# A nanobody against a Saprospiraceae helix-turn-helix regulator

The nanobody covers a short stretch of helix, rich in charged residues, and the start of the following loop on a helix-turn-helix transcriptional regulator from a Saprospiraceae bacterium. All structures and binding effects here are computed rather than measured, and they may be mistaken.

Target sequence: MQDYNNLINQLKARKEELSLTQEQIADRMQTERVRVNELFSPKKTNMTVKTLLKLCKALNVTIQINPNSTKSSLT

Starting nanobody: QVQLVETGGGLVQAGGSLRLSCVASGGTSSIYSMGWFRQAPGKERDFVAGIRIYNGNTYYQDSVKGRFTISRDNAKNTVYLQMNSLKPEDTAVYYCKAVLRTDSNGTGFKHVWGRGTLVTVSS

Co-folded model of the target and the binder:
């Protein structure tokens, strides 16, 4: 839950950084403004990976998977 | 309350360079990121470049990538936009923008705008 909320907060900040309205994001995602509003709702607890990737594309961000920094390379 | 003041606009020949400055004052500890937008006559205000204060990461509109550089003076709450290889289509009023956190938990954001500075690129 914390990681999901942190991700959504980063996307909210990105929306503000780009000065995009929810309607503009909805147009980019080819969906309704009400749907975009639900994606940013504090009551929303998940979304599909497909939806997340569409949202990231609308906000001009990409998701990268980075290996954890661990001591496993020493063992 | 954060206030932003832009300077450095003016008239320049195509291929030339300008450096814009944006000085932030007031409660600047709430600033999450700063950036530049531009508005050409008859058009909407468009994103140009931004920088995140906490890590220095920068991001650019594709059309300015490689020609414009955003930077920050860590000591002075100032961001710069170095604009090189200027083209007539870069002509616009350039606005500084700051994104502010509204709470300590990092769940809310708002923004403030500067007054803008005119950049005119003649052919």
């Amino acid at each position: 839950m914390q990681d999901y909320n942190n991700l959504i907060n980063q996307l909210k900040a990105r929306k503000e950084e780009l000065s995009l309205t929810q309607e503009q994001i909805a147009d980019r995602m080819q969906t309704e403004r009400v749907r975009v509003n639900e994606l940013f709702s504090p009551k929303k607890t998940n979304m599909t990976v497909k939806t997340l990737l569409k949202l990231c594309k609308a906000l001009n961000v990409t998701i990268q998977i980075n290996p954890n920094s661990t001591k496993s390379s020493l063992t | 309350q954060v206030q932003l003041v832009e300077t450095g606009g003016g008239l320049v020949q195509a291929g030339g360079s300008l450096r814009l400055s944006c000085v932030a004052s007031g409660g600047t500890s709430s600033i999450y990121s700063m950036g530049w937008f531009r508005q050409a006559p008859g058009k909407e205000r468009d994103f140009v470049a931004g920088i995140r204060i906490y890590n220095g990461n920068t991001y650019y509109q594709d059309s300015v990538k490689g020609r414009f550089t955003i930077s920050r003076d860590n000591a002075k709450n100032t961001v710069y936009l170095q604009m090189n290889s200027l083209k007539p289509e870069d002509t616009a009023v350039y606005y500084c923008k700051a994104v502010l956190r509204t709470d300590s938990n990092g769940t809310g954001f708002k923004h403030v705008w500067g007054r803008g500075t005119l950049v005119t690129v003649s052919s």

Numbering runs sequentially along each chain and follows no antibody scheme. In the starting model, the nanobody's CDR1 and CDR2 converge on the target's Glu17, CDR3 lies against Lys12, Ala13 and Glu16, and two framework phenylalanines cover Leu18. Every swap is made in the nanobody, starting from the best sequence so far, called the working design.

## S33R

Ser33, in CDR1, lies against the target's Glu17 and forms a hydrogen bond with it. Replacing it with arginine is expected to hurt badly, and the variant has no reliable binding pose. Although the charge complements glutamate, the long side chain probably cannot fit where serine does.

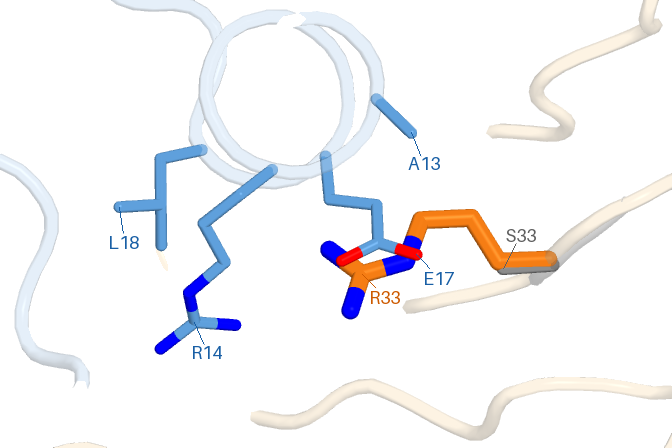
S33R overlaid on the earlier pose near target Ala13, Arg14, Glu17 and Leu18, with the old side chain gray, the new one orange and the target's residues blue. Dashes in these pictures mark polar contacts in a single prediction; the description keeps to bonds found in a majority of the models.

## Y32L, S33W and V99R

Tyr32 rests on the target's Ala13, Ser33 bonds to Glu17, and Val99 in CDR3 touches Glu16 and Glu17. Together these swaps are expected to hurt severely. The model cannot place the nanobody with confidence, perhaps because two small residues beside Glu17 become bulky at once.

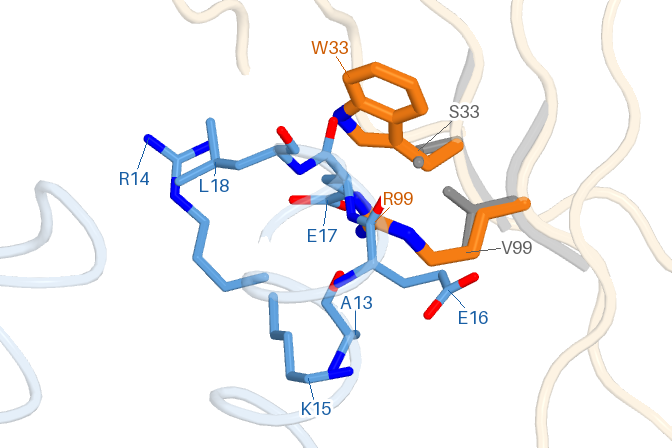
V99R and S33W overlaid on the earlier pose, along target residues Ala13 to Leu18.

## F109W

Phe109, in CDR3, lies across the target's Lys12, Ala13 and Glu16. Tryptophan is expected to make little difference and is not kept. It retains Ala13 and Glu16 but loses Lys12, so the larger ring seems to be accommodated without adding useful packing.

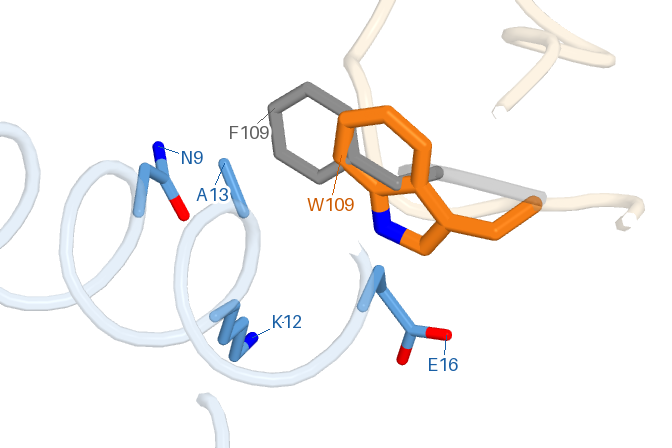
F109W with target Asn9, Lys12, Ala13 and Glu16.

## Y32R, R52D and Y59E

Tyr32 contacts the target's Ala13. In CDR2, Arg52 forms a salt bridge with Glu17, while Tyr59 touches Arg14 and hydrogen-bonds to Glu17. A large loss is expected from this combination, which yields no dependable pose. Trading the salt bridge for two acids near Glu17 plausibly causes repulsion, though no swap can be singled out.

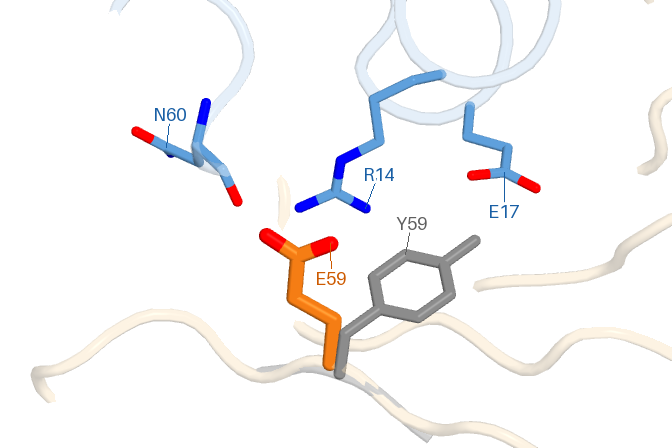
Y59E overlaid on the earlier pose, with target Arg14, Glu17 and Asn60.

## K97R

Lys97, in CDR3, donates hydrogen bonds to the target's Ser19 and the backbone of Glu16. Conservative as it looks, this swap is expected to hurt greatly, leaving the binding pose uncertain. The charge is unchanged, so the likely difficulty is fitting arginine's broad guanidinium group into this space.

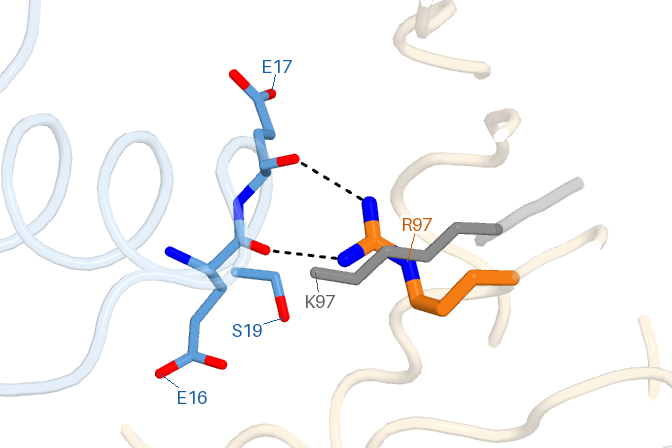
K97R with target Glu16, Glu17 and Ser19.

## Y32S, S33G and K97R

Here the swaps alter Tyr32 over the target's Ala13, Ser33 at Glu17, and Lys97 at Glu16 and Ser19. The set is expected to hurt badly, and no trustworthy pose emerges. K97R does comparable damage alone, so little can be learned about the smaller CDR1 residues, except that they do not rescue it.

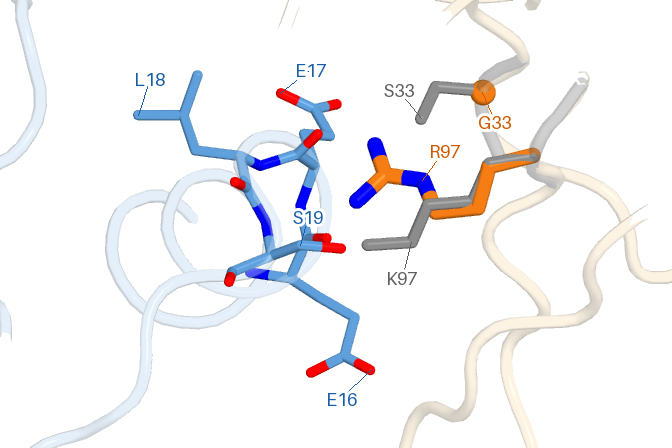
K97R and S33G overlaid on the earlier pose, beside target residues Glu16 to Ser19.

## Y59D

Tyr59 leans on the target's Arg14 and Glu17, with a hydrogen bond to the latter. Aspartate is expected to help, and this variant becomes the working design. Asp59 gives up the Glu17 contacts and forms a salt bridge with Arg14. That charge pair is probably worth more than the ring, especially as Ser33 and Arg52 already serve Glu17.

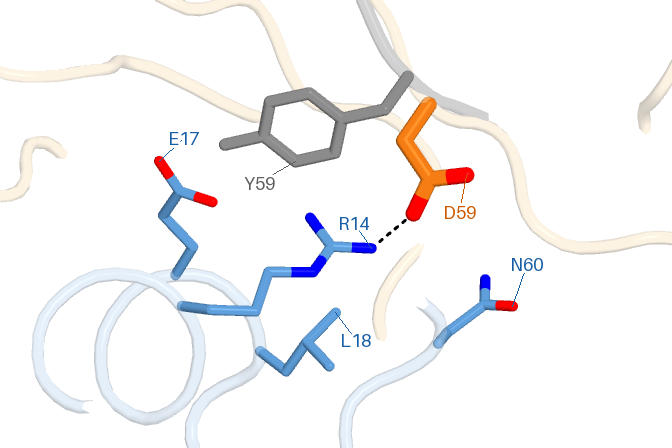
Y59D with target Arg14, Glu17, Leu18 and Asn60.

## Y32F, T107Y and K110A

Tyr32 sits on the target's Ala13, while in CDR3 Thr107 touches Asn9 and Lys110 grazes Glu16. The swaps are expected neither to help nor to hurt, and the working design stands. Each new residue keeps the same partner, suggesting that the Tyr32 hydroxyl and Lys110 charge contribute little, and that position 107 has room to spare.

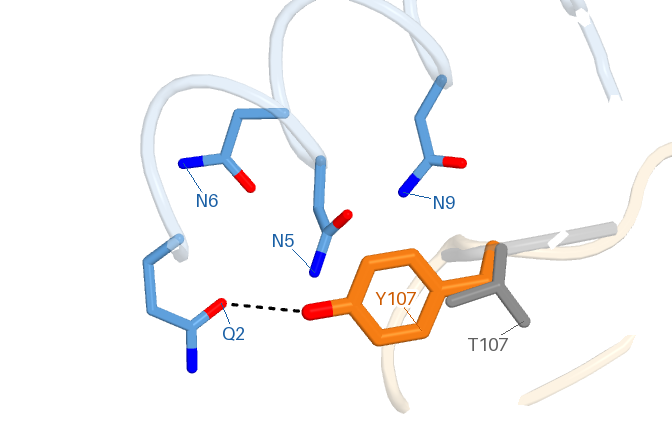
T107Y with target Gln2, Asn5, Asn6 and Asn9.

## M34V, K97N and H111Q

Met34, in CDR1, has no stable target contact. Lys97 bonds to the target's Ser19 and Glu16 backbone, and His111 in CDR3 lies against Glu16 and bonds to it. This trio is expected to help, and all three swaps enter the working design.

Val34 stays clear of the target and Asn97 only brushes Glu16. Gln111, however, packs and hydrogen-bonds with both Glu16 and Ser19, and framework Trp113 now rests on Ser19. Shortening residue 97 may leave room for the glutamine amide to span both partners, although the swaps are not tested separately.

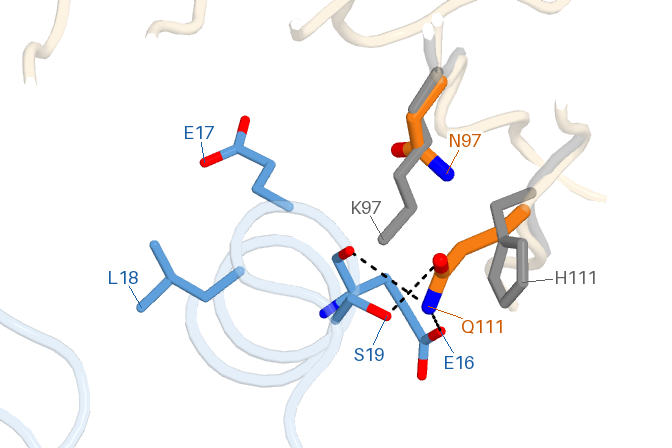
H111Q and K97N beside target residues Glu16 to Ser19.

## S33K, R52P and V99S

Ser33, Arg52 and Val99 all contact the target's Glu17. Val99 also touches Glu16, and Arg52 lies close to the like charge of Arg14. Changing all three is expected to hurt heavily, and the model finds no convincing arrangement. Any relief of repulsion is presumably outweighed by losing the Arg52 salt bridge and reshaping the surroundings of Glu17.

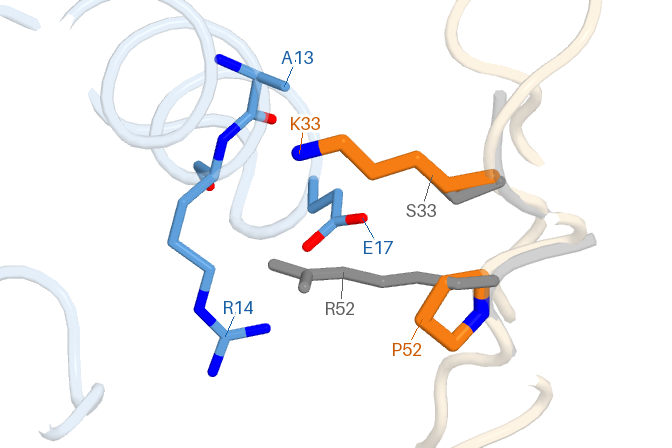
S33K and R52P overlaid on the earlier pose, with target Ala13, Arg14 and Glu17.

## Y54G, R101P and T107S

Neither Tyr54 in CDR2 nor Arg101 in CDR3 contacts the target consistently, whereas Thr107 touches its Asn9. No appreciable change is expected, and the swaps are set aside. Gly54 and Pro101 remain out of contact, and Ser107 just reaches Lys12. The main contacts probably lie too far away to be affected.

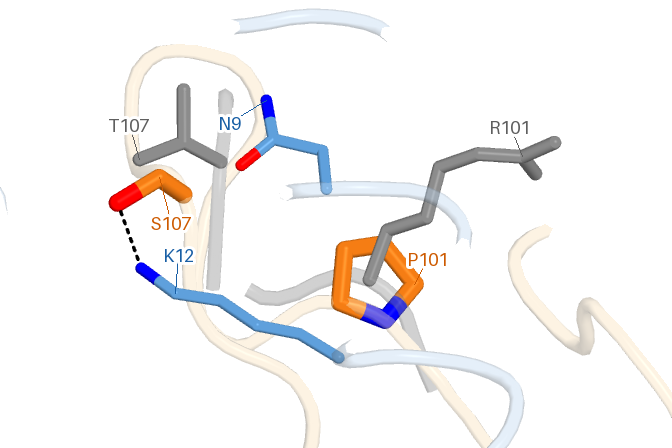
T107S and R101P with target Asn9 and Lys12.

## D59Y, T107W and F109H

Asp59 pairs with the target's Arg14, Thr107 meets Asn9, and Phe109 now covers Lys12 and Ala13. These swaps are expected to hurt severely, with no secure pose remaining. Restoring tyrosine removes the salt bridge, but earlier designs dock with Tyr59, so the bulky Trp107 or more polar His109 probably contributes too.

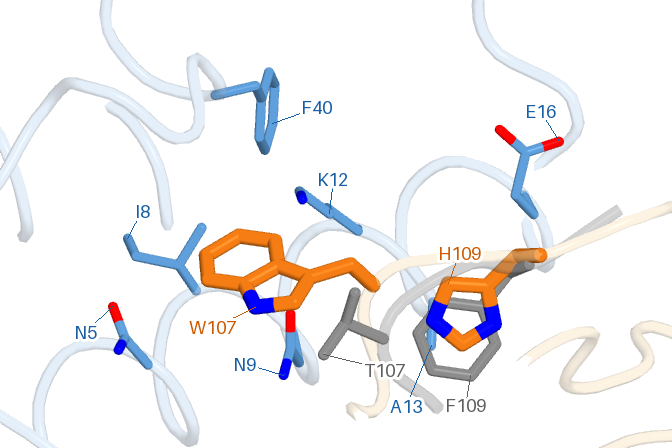
F109H and T107W overlaid on the earlier pose, near target Asn9, Lys12, Ala13 and Glu16.

## V99L, T107V and F109G

Val99 contacts the target's Glu16 and Glu17, Thr107 its Asn9, and Phe109 its Lys12 and Ala13. The expected effect is again a large loss, and the complex cannot be modelled reliably. Glycine removes the ring that covers the helix, while leucine may crowd the glutamates. Either could account for the result.

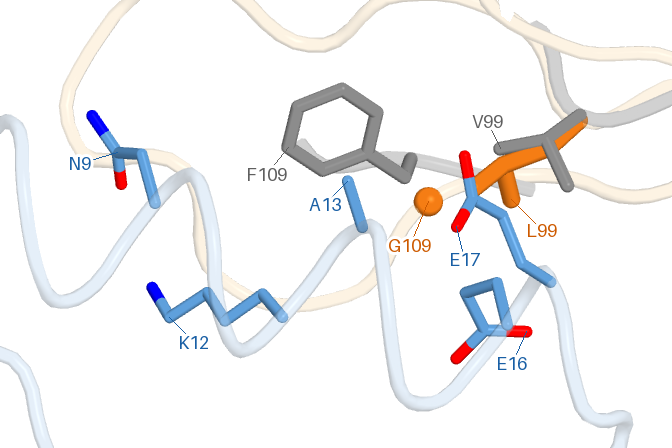
F109G and V99L overlaid on the earlier pose, with target Asn9, Lys12, Ala13, Glu16 and Glu17.

## T107G, K110E and Q111H

Thr107 touches the target's Asn9, Lys110 has no lasting contact, and Gln111 bonds to Glu16 and Ser19. The combination is expected to hurt, though less drastically, and is not adopted.

His111 holds Glu16 but loses Ser19, Gly107 only skims Asn9, and Glu110 makes no steady contact. Elsewhere, the nanobody's Ser33 and Val99 lose Glu17, while its Glu44 gains a hydrogen bond to the target's Gln24. The nanobody appears to shift, trading central contacts for a peripheral one.

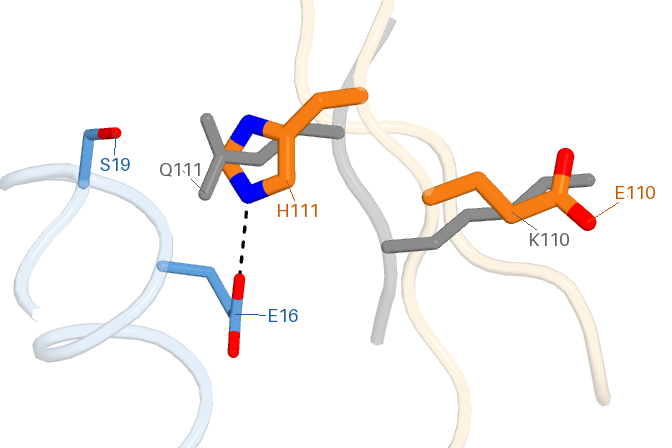
Q111H and K110E with target Glu16 and Ser19.

## V99Y

Val99 nestles against the target's Glu16 and Glu17. Tyrosine in its place is expected to hurt greatly, and no credible pose is found. This lone swap suggests that the space is too tight for a ring. Designs carrying arginine, serine or leucine here also fare badly, though always alongside other swaps.

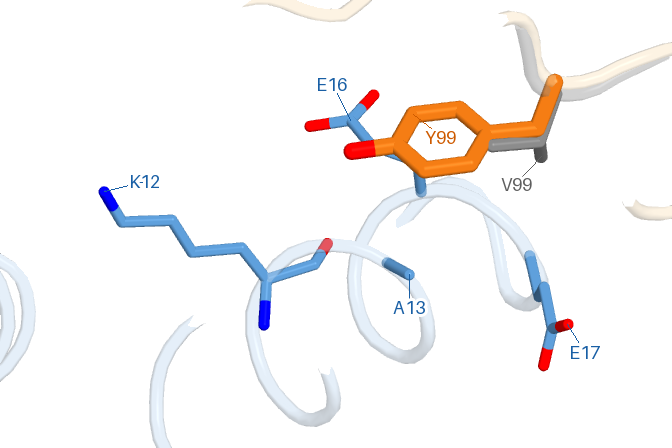
V99Y overlaid on the earlier pose, with target Lys12, Ala13, Glu16 and Glu17.

## Y54G, N57L and T107S

Tyr54 and Asn57, both in CDR2, lack steady target contacts, and Thr107 rests on the target's Asn9. These swaps are expected to help and are carried forward.

Gly54 and Leu57 stay off the target, but Ser107 gains a backbone hydrogen bond with Lys12, and neighbouring Gly106 gains one with Asn9. CDR3 may thus sit more snugly on the helix. Y54G and T107S are neutral when accompanied by R101P, so either Leu57 contributes or Pro101 masks a benefit. The contacts do not settle which.

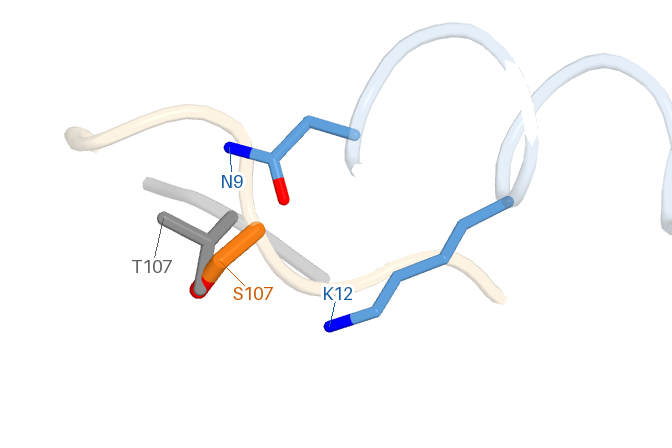
T107S with target Asn9 and Lys12.

## The design with M34V, Y54G, N57L, Y59D, K97N, T107S and H111Q

This last working design is the best overall. It is predicted to bind far better than the starting nanobody, with moderate confidence in the modelled interface.

Final nanobody: QVQLVETGGGLVQAGGSLRLSCVASGGTSSIYSVGWFRQAPGKERDFVAGIRIGNGLTDYQDSVKGRFTISRDNAKNTVYLQMNSLKPEDTAVYYCNAVLRTDSNGSGFKQVWGRGTLVTVSS

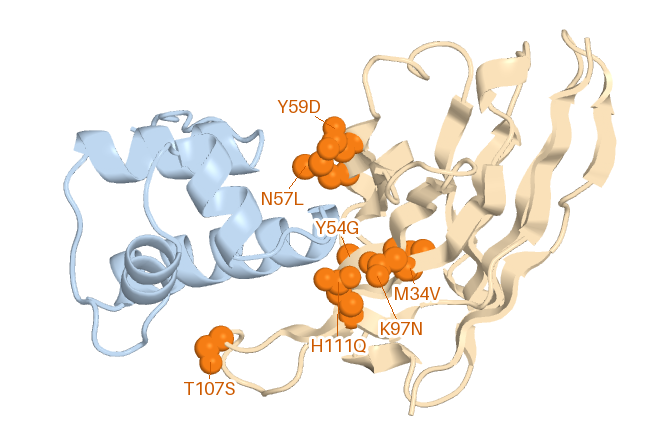
The final complex, with the target pale blue, the nanobody pale orange and the side chains that differ from the start as orange spheres.

## What this target wants from a binder

The predictions favor a close fit around the target's Glu17, with a small hydrogen-bonding residue at binder position 33, a compact valine at 99 and a salt-bridging arginine at 52. Beside these, aspartate at 59 pairs with the target's Arg14, the only gain traced to a single swap.

Aromatic side chains suit the nonpolar parts of the surface: binder positions 32 and 109 cover Ala13, 37 and 47 cover Leu18, and 113 rests on Ser19. Glutamine at 111, accompanied by the short Asn97, links the target's Glu16 and Ser19. At the edge, the binder's Gly106 and Ser107 add backbone hydrogen bonds with Asn9 and Lys12.

The predictions argue most directly against arginine at binder positions 33 or 97 and tyrosine at 99. Removing Arg52 or the hydrophobic ring at 109 also looks risky, although that evidence comes from combined swaps. Complementary charge appears to pay only where the side chain also fits.